The target is an actinomycete protein containing the DNA-binding domain of a methylated-DNA-[protein]-cysteine S-methyltransferase. Its site is largely helical, with hydrophobic residues lying among acidic ones and loops contributing at the edges. The binder is a nanobody of 117 residues, numbered sequentially rather than by an antibody scheme. Nothing here has been assayed: all structures and effects on binding are model predictions.

Target sequence: MTSLEQPPDSAPGRDPAGFGGLVAAVVRAIPAGRVLSYGDIAELLERGGPRQVAAVMAAGAPGTAGWPWWRVVRADGSLPERLRPAALAEYRAEGTPLRAAADRPDMRRARWTPDAGELGELDRLHAALSVRRDPMDA

Starting binder sequence: EVQLVESGGGLVQPGGSLRLSCAASGGTSSINNMGWFRQAPGKEREFVAAILRSLRYTAYADSVKGRFTISADNSKNTAYLQMNSLKPEDTAVYYCAKIRFPYLSDWGQGTLVTVSS

Here is the predicted structure of the unmutated complex.
């Protein structure tokens, strides 16, 4: 297990500004107990569409260990059946509003609507990203 | 490249009203997700209002809720901030920016609002 002994001079890095990285950033911002649909994410990014967002979610975007994948759902709150048991466990742990059948989030109650504090944090995040503008850091 | 230009600022007495505009131009600009921020002298810039059309949602800072209304007119590619019942503490330079979650972009240059007797 050798591995990361040699710092590269200028490693070709990841592309955190790429579409997958932007999707991952939105997903990590969704608070516990809230969800967004694939279409919601595409519209917030103003890039791509729900299919492209779904493809990122299926691929398990880079750096996604521990990311809250269950907080991104179809427009009706559903996920692929294979993922449902794990997602339901997360929803119960986070207190995500569920439909009466308790099979998926109740989108009317669970959809994330960022509050003033969360929106104010975008300004702070933007400033930090602008200082590091160059993707060479990534 | 989107350019945002704020306008509509000015001097107004307490209790008065102003309507700010944020006109977007350049590129394939959109005003679907827009925010207004303000900065008083010597203070940090603070959030005022946002419209997130994708979520059919608007949000306001507690200090302006009930007095300010954000809106957008896609046909004019312009977002608006209607400010009613203005108070001296609303005095600031007001900026608009596009919200491109998880960050802000395309800041305007700002328009000054002064609320004073």
């Amino acid at each position: 297990m050798t591995s990361l002994e040699q710092p590269p001079d200028s490693a070709p890095g990841r592309d955190p500004a790429g579409f997958g990285g932007l999707v991952a950033a939105v997903v990590r911002a969704i608070p516990a107990g809230r969800v967004l649909s694939y279409g919601d994410i595409a519209e917030l990014l103003e890039r791509g569409g729900p299919r492209q967002v779904a493809a990122v979610m299926a691929a398990g975007a880079p750096g996604t260990a521990g990311w809250p994948w269950w907080r991104v759902v179809r427009a009706d709150g559903s996920l692929p059946e294979r993922l449902r048991p794990a997602a339901l466990a997360e929803y119960r742990a986070e207190g995500t509003p569920l439909r009466a059948a308790a099979d998926r989030p109740d989108m009317r109650r669970a959809r994330w609507t960022p509050d003033a504090g969360e929106l104010g944090e975008l300004d702070r995040l933007h400033a930090a990203l602008s200082v590091r503008r160059d993707p060479m850091d990534a | 490249e989107v350019q945002l230009v704020e306008s509509g600022g000015g001097l107004v007495q307490p209790g008065g009203s102003l309507r700010l505009s944020c006109a977007a131009s350049g590129g394939t600009s959109s005003i679907n997700n827009m925010g207004w921020f303000r900065q008083a002298p010597g203070k940090e810039r603070e959030f005022v209002a946002a419209i997130l059309r994708s979520l059919r949602y608007t949000a306001y800072a507690d200090s302006v809720k009930g007095r300010f209304t954000i809106s957008a007119d896609n046909s004019k590619n312009t977002a608006y901030l209607q400010m009613n019942s203005l108070k001296p503490e609303d005095t600031a330079v007001y900026y608009c920016a596009k919200i491109r979650f998880p960050y802000l972009s395309d800041w305007g240059q700002g328009t000054l609002v002064t609320v004073s007797s």

In the starting complex, the binder's CDR1 reaches target Glu43 and Glu46, CDR2 lies along Asp40, Leu44 and Pro114, and CDR3 meets Ala25, Trp112 and Leu122. The framework also takes part, with binder Arg45 forming a salt bridge to target Asp123. This design is the initial reference, and each variant is built from, and compared with, the best design so far.

Introducing p.Asn32Ser, p.Leu104Asp and p.Ser105Glu into the binder is expected to lower affinity sharply. No reliable binding mode emerges. In the reference, binder Asn32 only grazes target Glu46 and Ser105 has no steady partner, whereas Leu104 rests on target Leu122 and Asp123. Replacing that hydrocarbon and its neighbor with carboxylates, beside an acidic residue, plausibly causes repulsion.

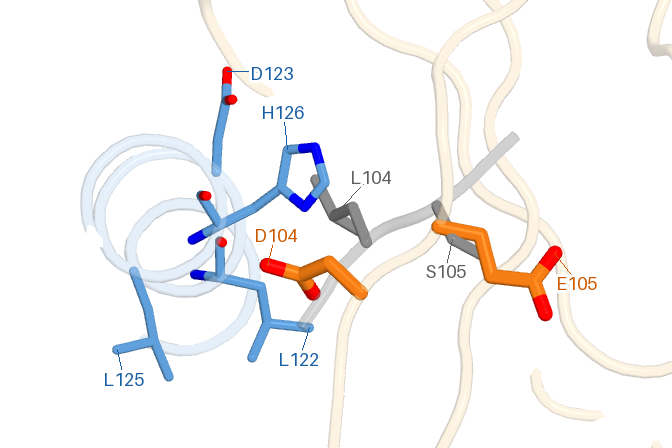
Mutations p.Leu104Asp and p.Ser105Glu are overlaid on the reference pose near target Leu122, Asp123 and His126, with old side chains gray, new ones orange and target residues blue. Throughout, dashed lines are the polar contacts of just the one model drawn; the text goes by what most predictions agree on, which may be fewer bonds.

Taken together, p.Ser54Ala and p.Leu104Ile appear in the prediction to favor binding. In CDR2, Ala54 keeps the serine's contact with target Glu43 and adds Leu44, a natural partner for a methyl group. In CDR3, Ile104 leaves target Asp123 but retains Leu122 and a backbone hydrogen bond to His126. Binder Asn33 also gains a hydrogen bond to target Glu46, and binder Ile99 reaches Leu122. Both mutations enter the reference.

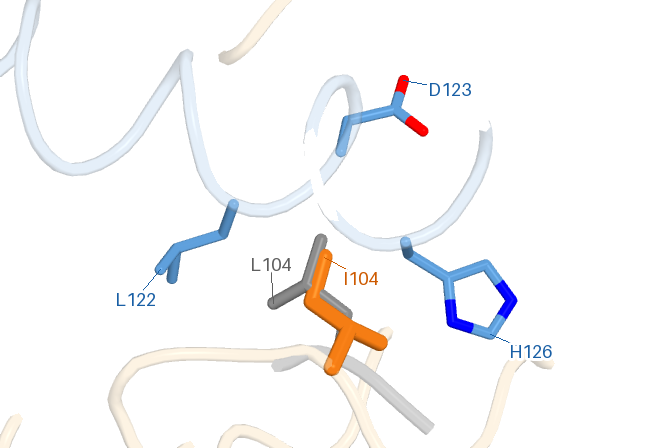
Mutation p.Leu104Ile is shown with target Leu122, Asp123 and His126.

By the model's reckoning, the variant with p.Ala50Val and p.Leu55Met is a much weaker binder than the reference. The nanobody shifts: position 50 trades target Leu119 for Leu129, and position 55 keeps Leu44 but exchanges Asp40 for Trp112 and Pro114. The framework loses its salt bridge to target Asp123 and the packing of Phe47 against target Ala116 and Leu119. The new contacts apparently fail to repay this displacement.

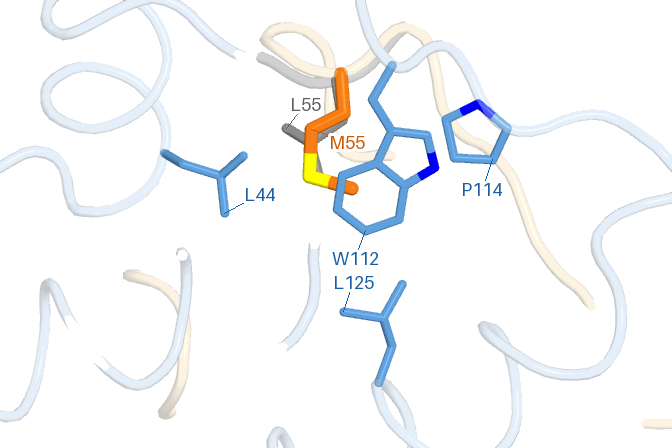
Mutation p.Leu55Met is shown near target Leu44, Trp112 and Pro114, with the old binder overlaid on the new pose.

The combination of p.Ser30Lys, p.Asn33Val and p.Ala54Asp is expected to reduce affinity greatly. The model cannot place this variant with confidence. Binder Ser30 and Asn33 both hydrogen-bond to target Glu46 in the reference, and Asn33 also bonds to the backbone of Glu43. A valine side chain can do neither, while Asp54 would bring negative charge up to target Glu43.

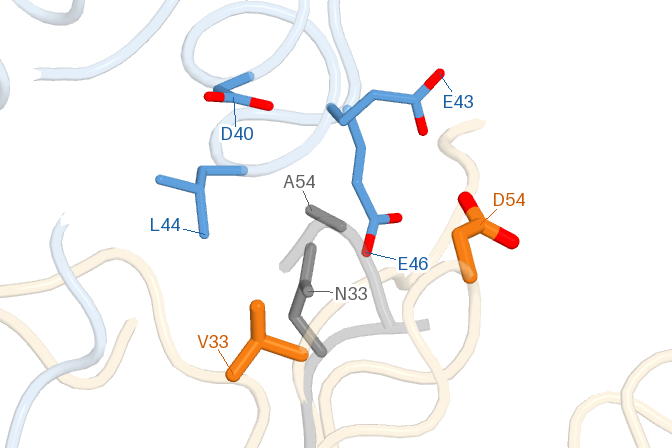
Mutations p.Asn33Val and p.Ala54Asp are overlaid on the reference pose beside target Asp40, Glu43, Leu44 and Glu46.

As a set, p.Ala50Thr, p.Leu55Ile and p.Arg100Leu are predicted to disfavor binding strongly. The pose becomes uncertain. Branching close to the backbone may fit poorly where binder Ala50 meets target Leu119 and binder Leu55 meets Asp40 and Leu44. In CDR3, leucine also lacks the side-chain donors of Arg100, which hydrogen-bonds to the backbone of target Leu45.

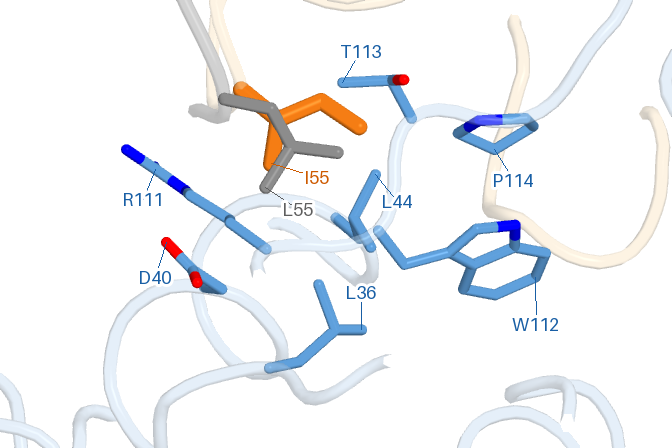
Mutation p.Leu55Ile is shown among target Asp40, Leu44, Trp112 and Pro114.

The model rates the variant with p.Ala50Ser and p.Arg100Val a weaker binder than the reference. Binder Ser50 scarcely reaches target Leu119, and Val100 rests against target Leu45 instead of hydrogen-bonding to its backbone. Either could matter, since a hydroxyl is a poor match for leucine and the valine removes a positive charge from an acidic neighborhood.

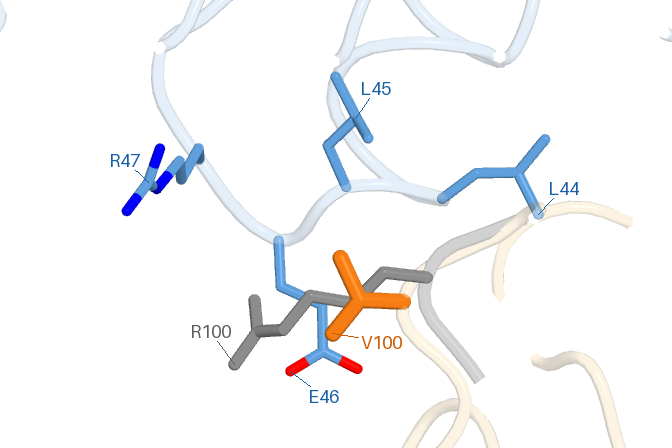
Mutation p.Arg100Val is shown beside target Leu44, Leu45, Glu46 and Arg47.

Placing p.Ala54Arg and p.Pro102Leu in the binder is expected to lower affinity substantially. Arg54 forms a salt bridge with target Glu43 but gives up Leu44. In CDR3, Pro102 sits against target Ala25, Val26 and Ala29, whereas Leu102 leaves them and only brushes Leu125, His126 and Leu129. The pose shifts, breaking the framework salt bridge and separating binder Phe101 from target Trp112. One new ion pair seems insufficient compensation.

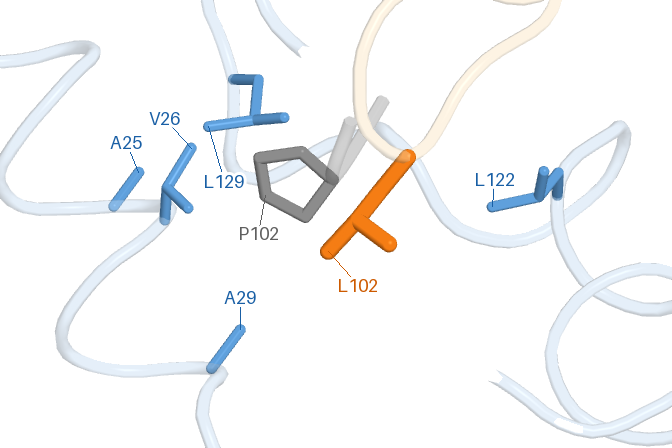
Mutation p.Pro102Leu is shown with target Ala25, Val26, Ala29 and Leu129.

Jointly, p.Asn32Arg and p.Pro102Val appear to disfavor binding in the model. Binder Arg32 makes only glancing contact with target Glu43 and Glu46, despite its complementary charge. Val102 holds target Ala25 and Val26 but loses Ala29. The nanobody again moves, and framework Arg45 and Trp107 both part from target Asp123. Proline's ring may help set the shape of CDR3 in a way valine cannot.

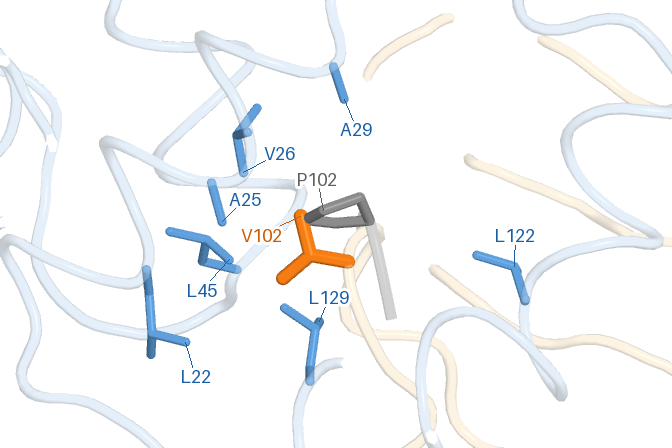
Mutation p.Pro102Val is shown with target Ala25, Val26 and Ala29.

By the model's estimate, the variant with p.Ala50Pro, p.Ile99Thr and p.Tyr103Ser binds far more weakly than the reference. No dependable pose is found. Binder Ile99 normally lies on target Leu122, and Tyr103 lightly touches Leu22 and Leu122, so smaller polar residues would leave these leucines less covered. Proline at position 50, opposite target Leu119, may also distort the strand leading into CDR2.

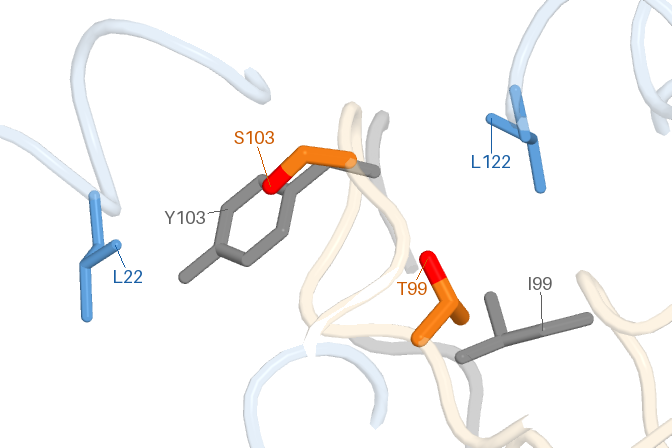
Mutations p.Tyr103Ser and p.Ile99Thr are overlaid on the reference pose near target Leu22 and Leu122.

Combining p.Leu55Tyr, p.Ile99Met and p.Phe101His in the binder is expected to cause a large loss of affinity. The complex has no well-defined arrangement. Reference Phe101 lies among target Leu44, Trp112, Pro114 and Leu122, a nonpolar setting probably ill suited to histidine. The bulkier Tyr55 by target Leu44 and the more flexible Met99 by Leu122 may contribute too.

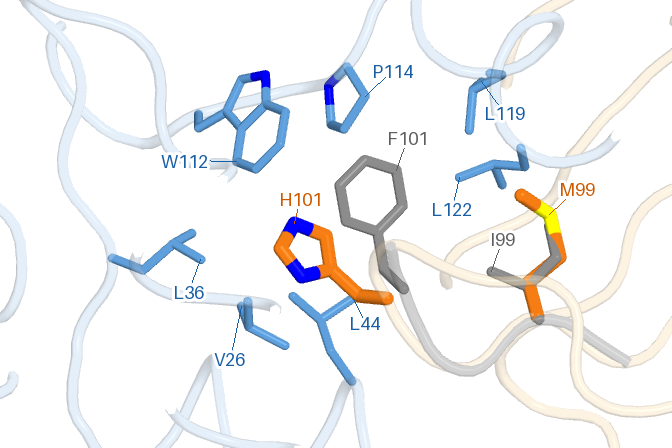
Mutations p.Phe101His and p.Ile99Met are overlaid on the reference pose among target Leu44, Trp112, Pro114 and Leu122.

Taken together, p.Ala54Ser, p.Pro102Leu and p.Ile104Leu are predicted to weigh heavily against binding. No convincing pose remains. Two of these mutations restore starting residues, so the variant is simply the starting design with leucine at position 102. Because that design does adopt a pose, the comparison points to the proline, and perhaps its compact fit against the helix bearing target Ala25.

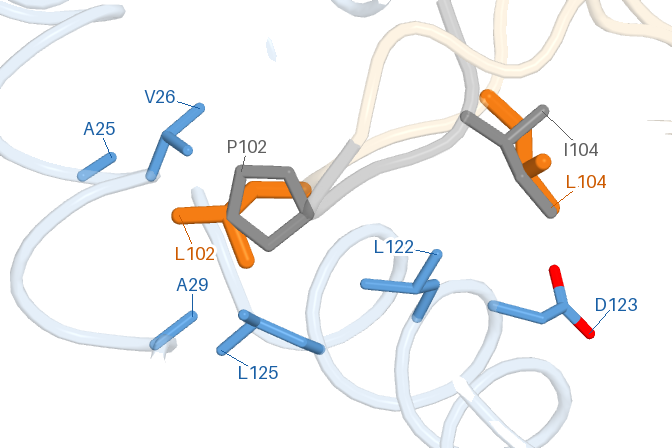
Mutations p.Pro102Leu and p.Ile104Leu are shown with target Ala25, Val26, Ala29, Leu122 and Asp123.

In the model's judgment, the variant with p.Asn32His and p.Leu52Asp is a far weaker binder than the reference. Its placement is unresolved. Binder Asn32 is marginal to the interface at target Glu46, but Leu52 lies against target Pro114. Burying a carboxylate on a proline ring would cost hydration without supplying a partner, making this the likelier cause.

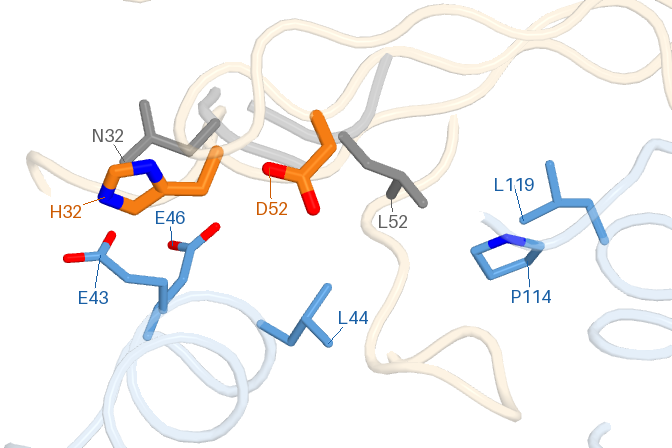
Mutations p.Leu52Asp and p.Asn32His are overlaid on the reference pose near target Glu46, Pro114 and Leu119.

The mutations p.Ser30Lys, p.Phe101Val and p.Pro102Tyr are expected to lower the binder's affinity steeply. The model settles on no credible complex. Valine would underfill the space binder Phe101 occupies by target Leu44 and Trp112, while tyrosine could crowd target Ala25 and Ala29. Lys30 may also be too long to reproduce the serine's hydrogen bond to target Glu46.

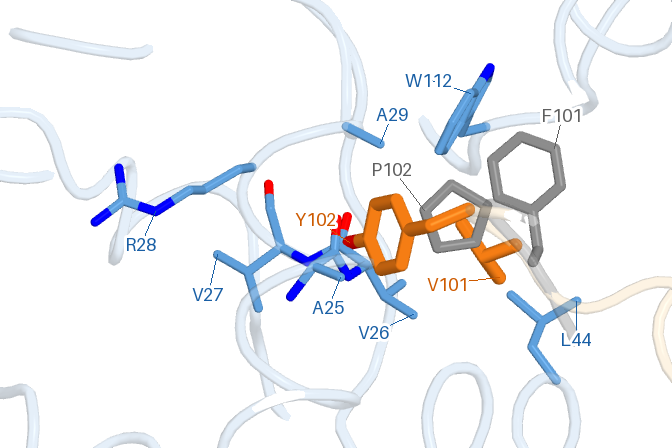
Mutations p.Pro102Tyr and p.Phe101Val are overlaid on the reference pose near target Ala25, Ala29, Leu44 and Trp112.

As a group, p.Ser30Asn, p.Ile31Val and p.Tyr57Ser appear in the prediction to favor binding. In CDR1, Asn30 preserves the hydrogen bond to target Glu46, and position 31 remains without a steady partner. In CDR2, Ser57 keeps target Thr113 but surrenders the tyrosine's packing and hydrogen bond with Pro114. The contacts do not explain the gain, and no single mutation can be credited. All three pass into the reference.

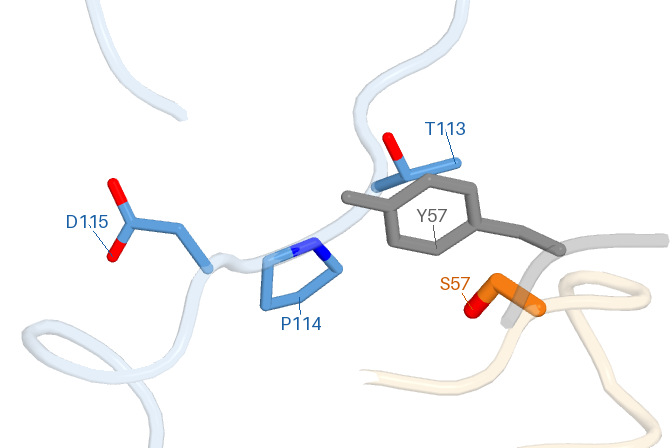
Mutation p.Tyr57Ser is shown beside target Thr113, Pro114 and Asp115.

By the model's reckoning, the variant with p.Ala54Ser and p.Ile104Val binds more weakly than this updated reference. Binder Ser54 retains target Glu43 and Leu44 and even adds a hydrogen bond to the Glu43 backbone. Val104 keeps target Leu122 and the backbone hydrogen bond to His126, but no longer packs against that histidine. The lost packing, or the cost of desolvating a hydroxyl, may outweigh the added bond.

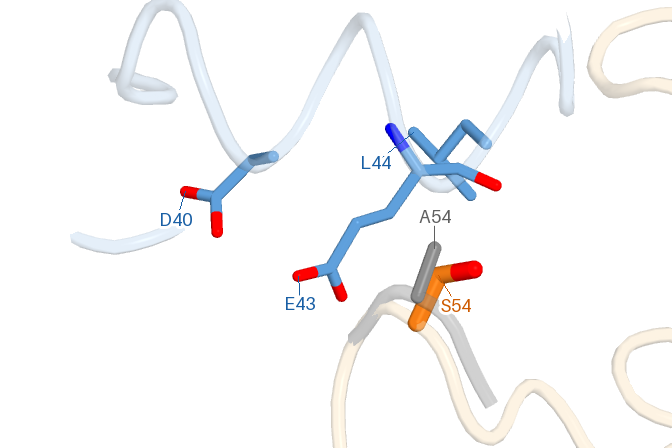
Mutation p.Ala54Ser is shown with target Asp40, Glu43 and Leu44.

Introducing p.Asn33Gly and p.Leu55Gly into the binder is expected to lower affinity. Gly33 reaches target Glu46 through its backbone but loses the bond to Glu43, and Gly55 abandons target Asp40, Leu44 and Pro114. Binder Asn30 and Ala54 lose their contacts as well. Binder Arg53 gains a salt bridge to target Asp40, though it also approaches the like-charged Arg111. The two deleted side chains probably help to position their loops.

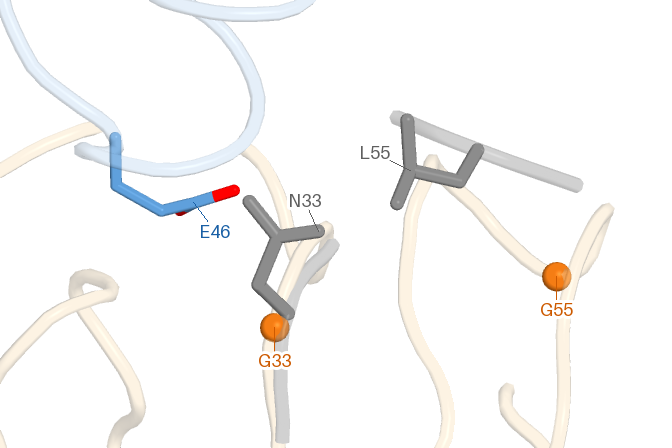
Mutations p.Asn33Gly and p.Leu55Gly are shown with target Glu46, the old binder overlaid on the new pose.

The best design overall carries p.Ser30Asn, p.Ile31Val, p.Ser54Ala, p.Tyr57Ser and p.Leu104Ile. It is predicted to bind far better than the starting nanobody, although its modelled interface is only moderately certain.

Final binder sequence: EVQLVESGGGLVQPGGSLRLSCAASGGTSNVNNMGWFRQAPGKEREFVAAILRALRSTAYADSVKGRFTISADNSKNTAYLQMNSLKPEDTAVYYCAKIRFPYISDWGQGTLVTVSS

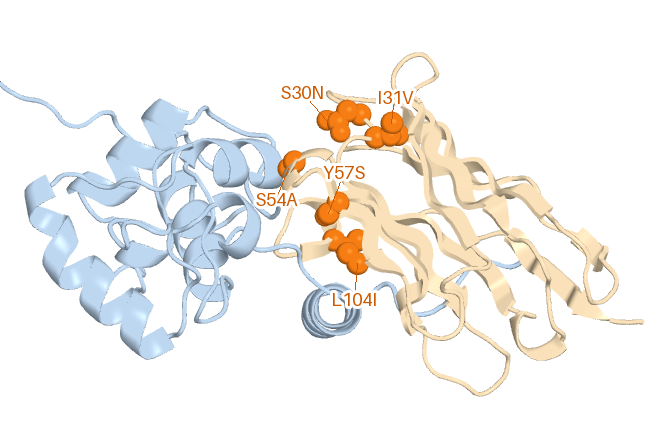
The whole final complex is shown with the target pale blue, the binder pale orange and side chains that differ from the start as orange spheres.

For this target, the predictions favor a closely fitted hydrophobic center supplied by CDR3. Binder Phe101 provides an aromatic ring for target Leu44, Trp112 and Leu122, Pro102 a compact ring for Ala25 and Val26, and Ile99 and Ile104 aliphatic cover for Leu122. In CDR2, they favor leucines at 52 and 55 against target Pro114 and Leu44, with small alanines at 50 and 54. Position 57 can make do with serine.

At the acidic rim, they favor hydrogen-bond donors and positive charge: binder Asn30, Asn33, Lys98 and Arg100 converge on target Glu46. Framework Arg45 and Trp107 hold target Asp123, while Phe47 covers Ala116 and Leu119.

Since most mutations are tested in groups, the cautions are largely inferences. The predictions argue against replacing binder Pro102, shrinking Phe101 or making it polar, enlarging Ala50, and placing carboxylates at 52, 54 or 104. They also discourage pursuing an extra salt bridge or hydrogen bond at the expense of the packing that seats the nanobody.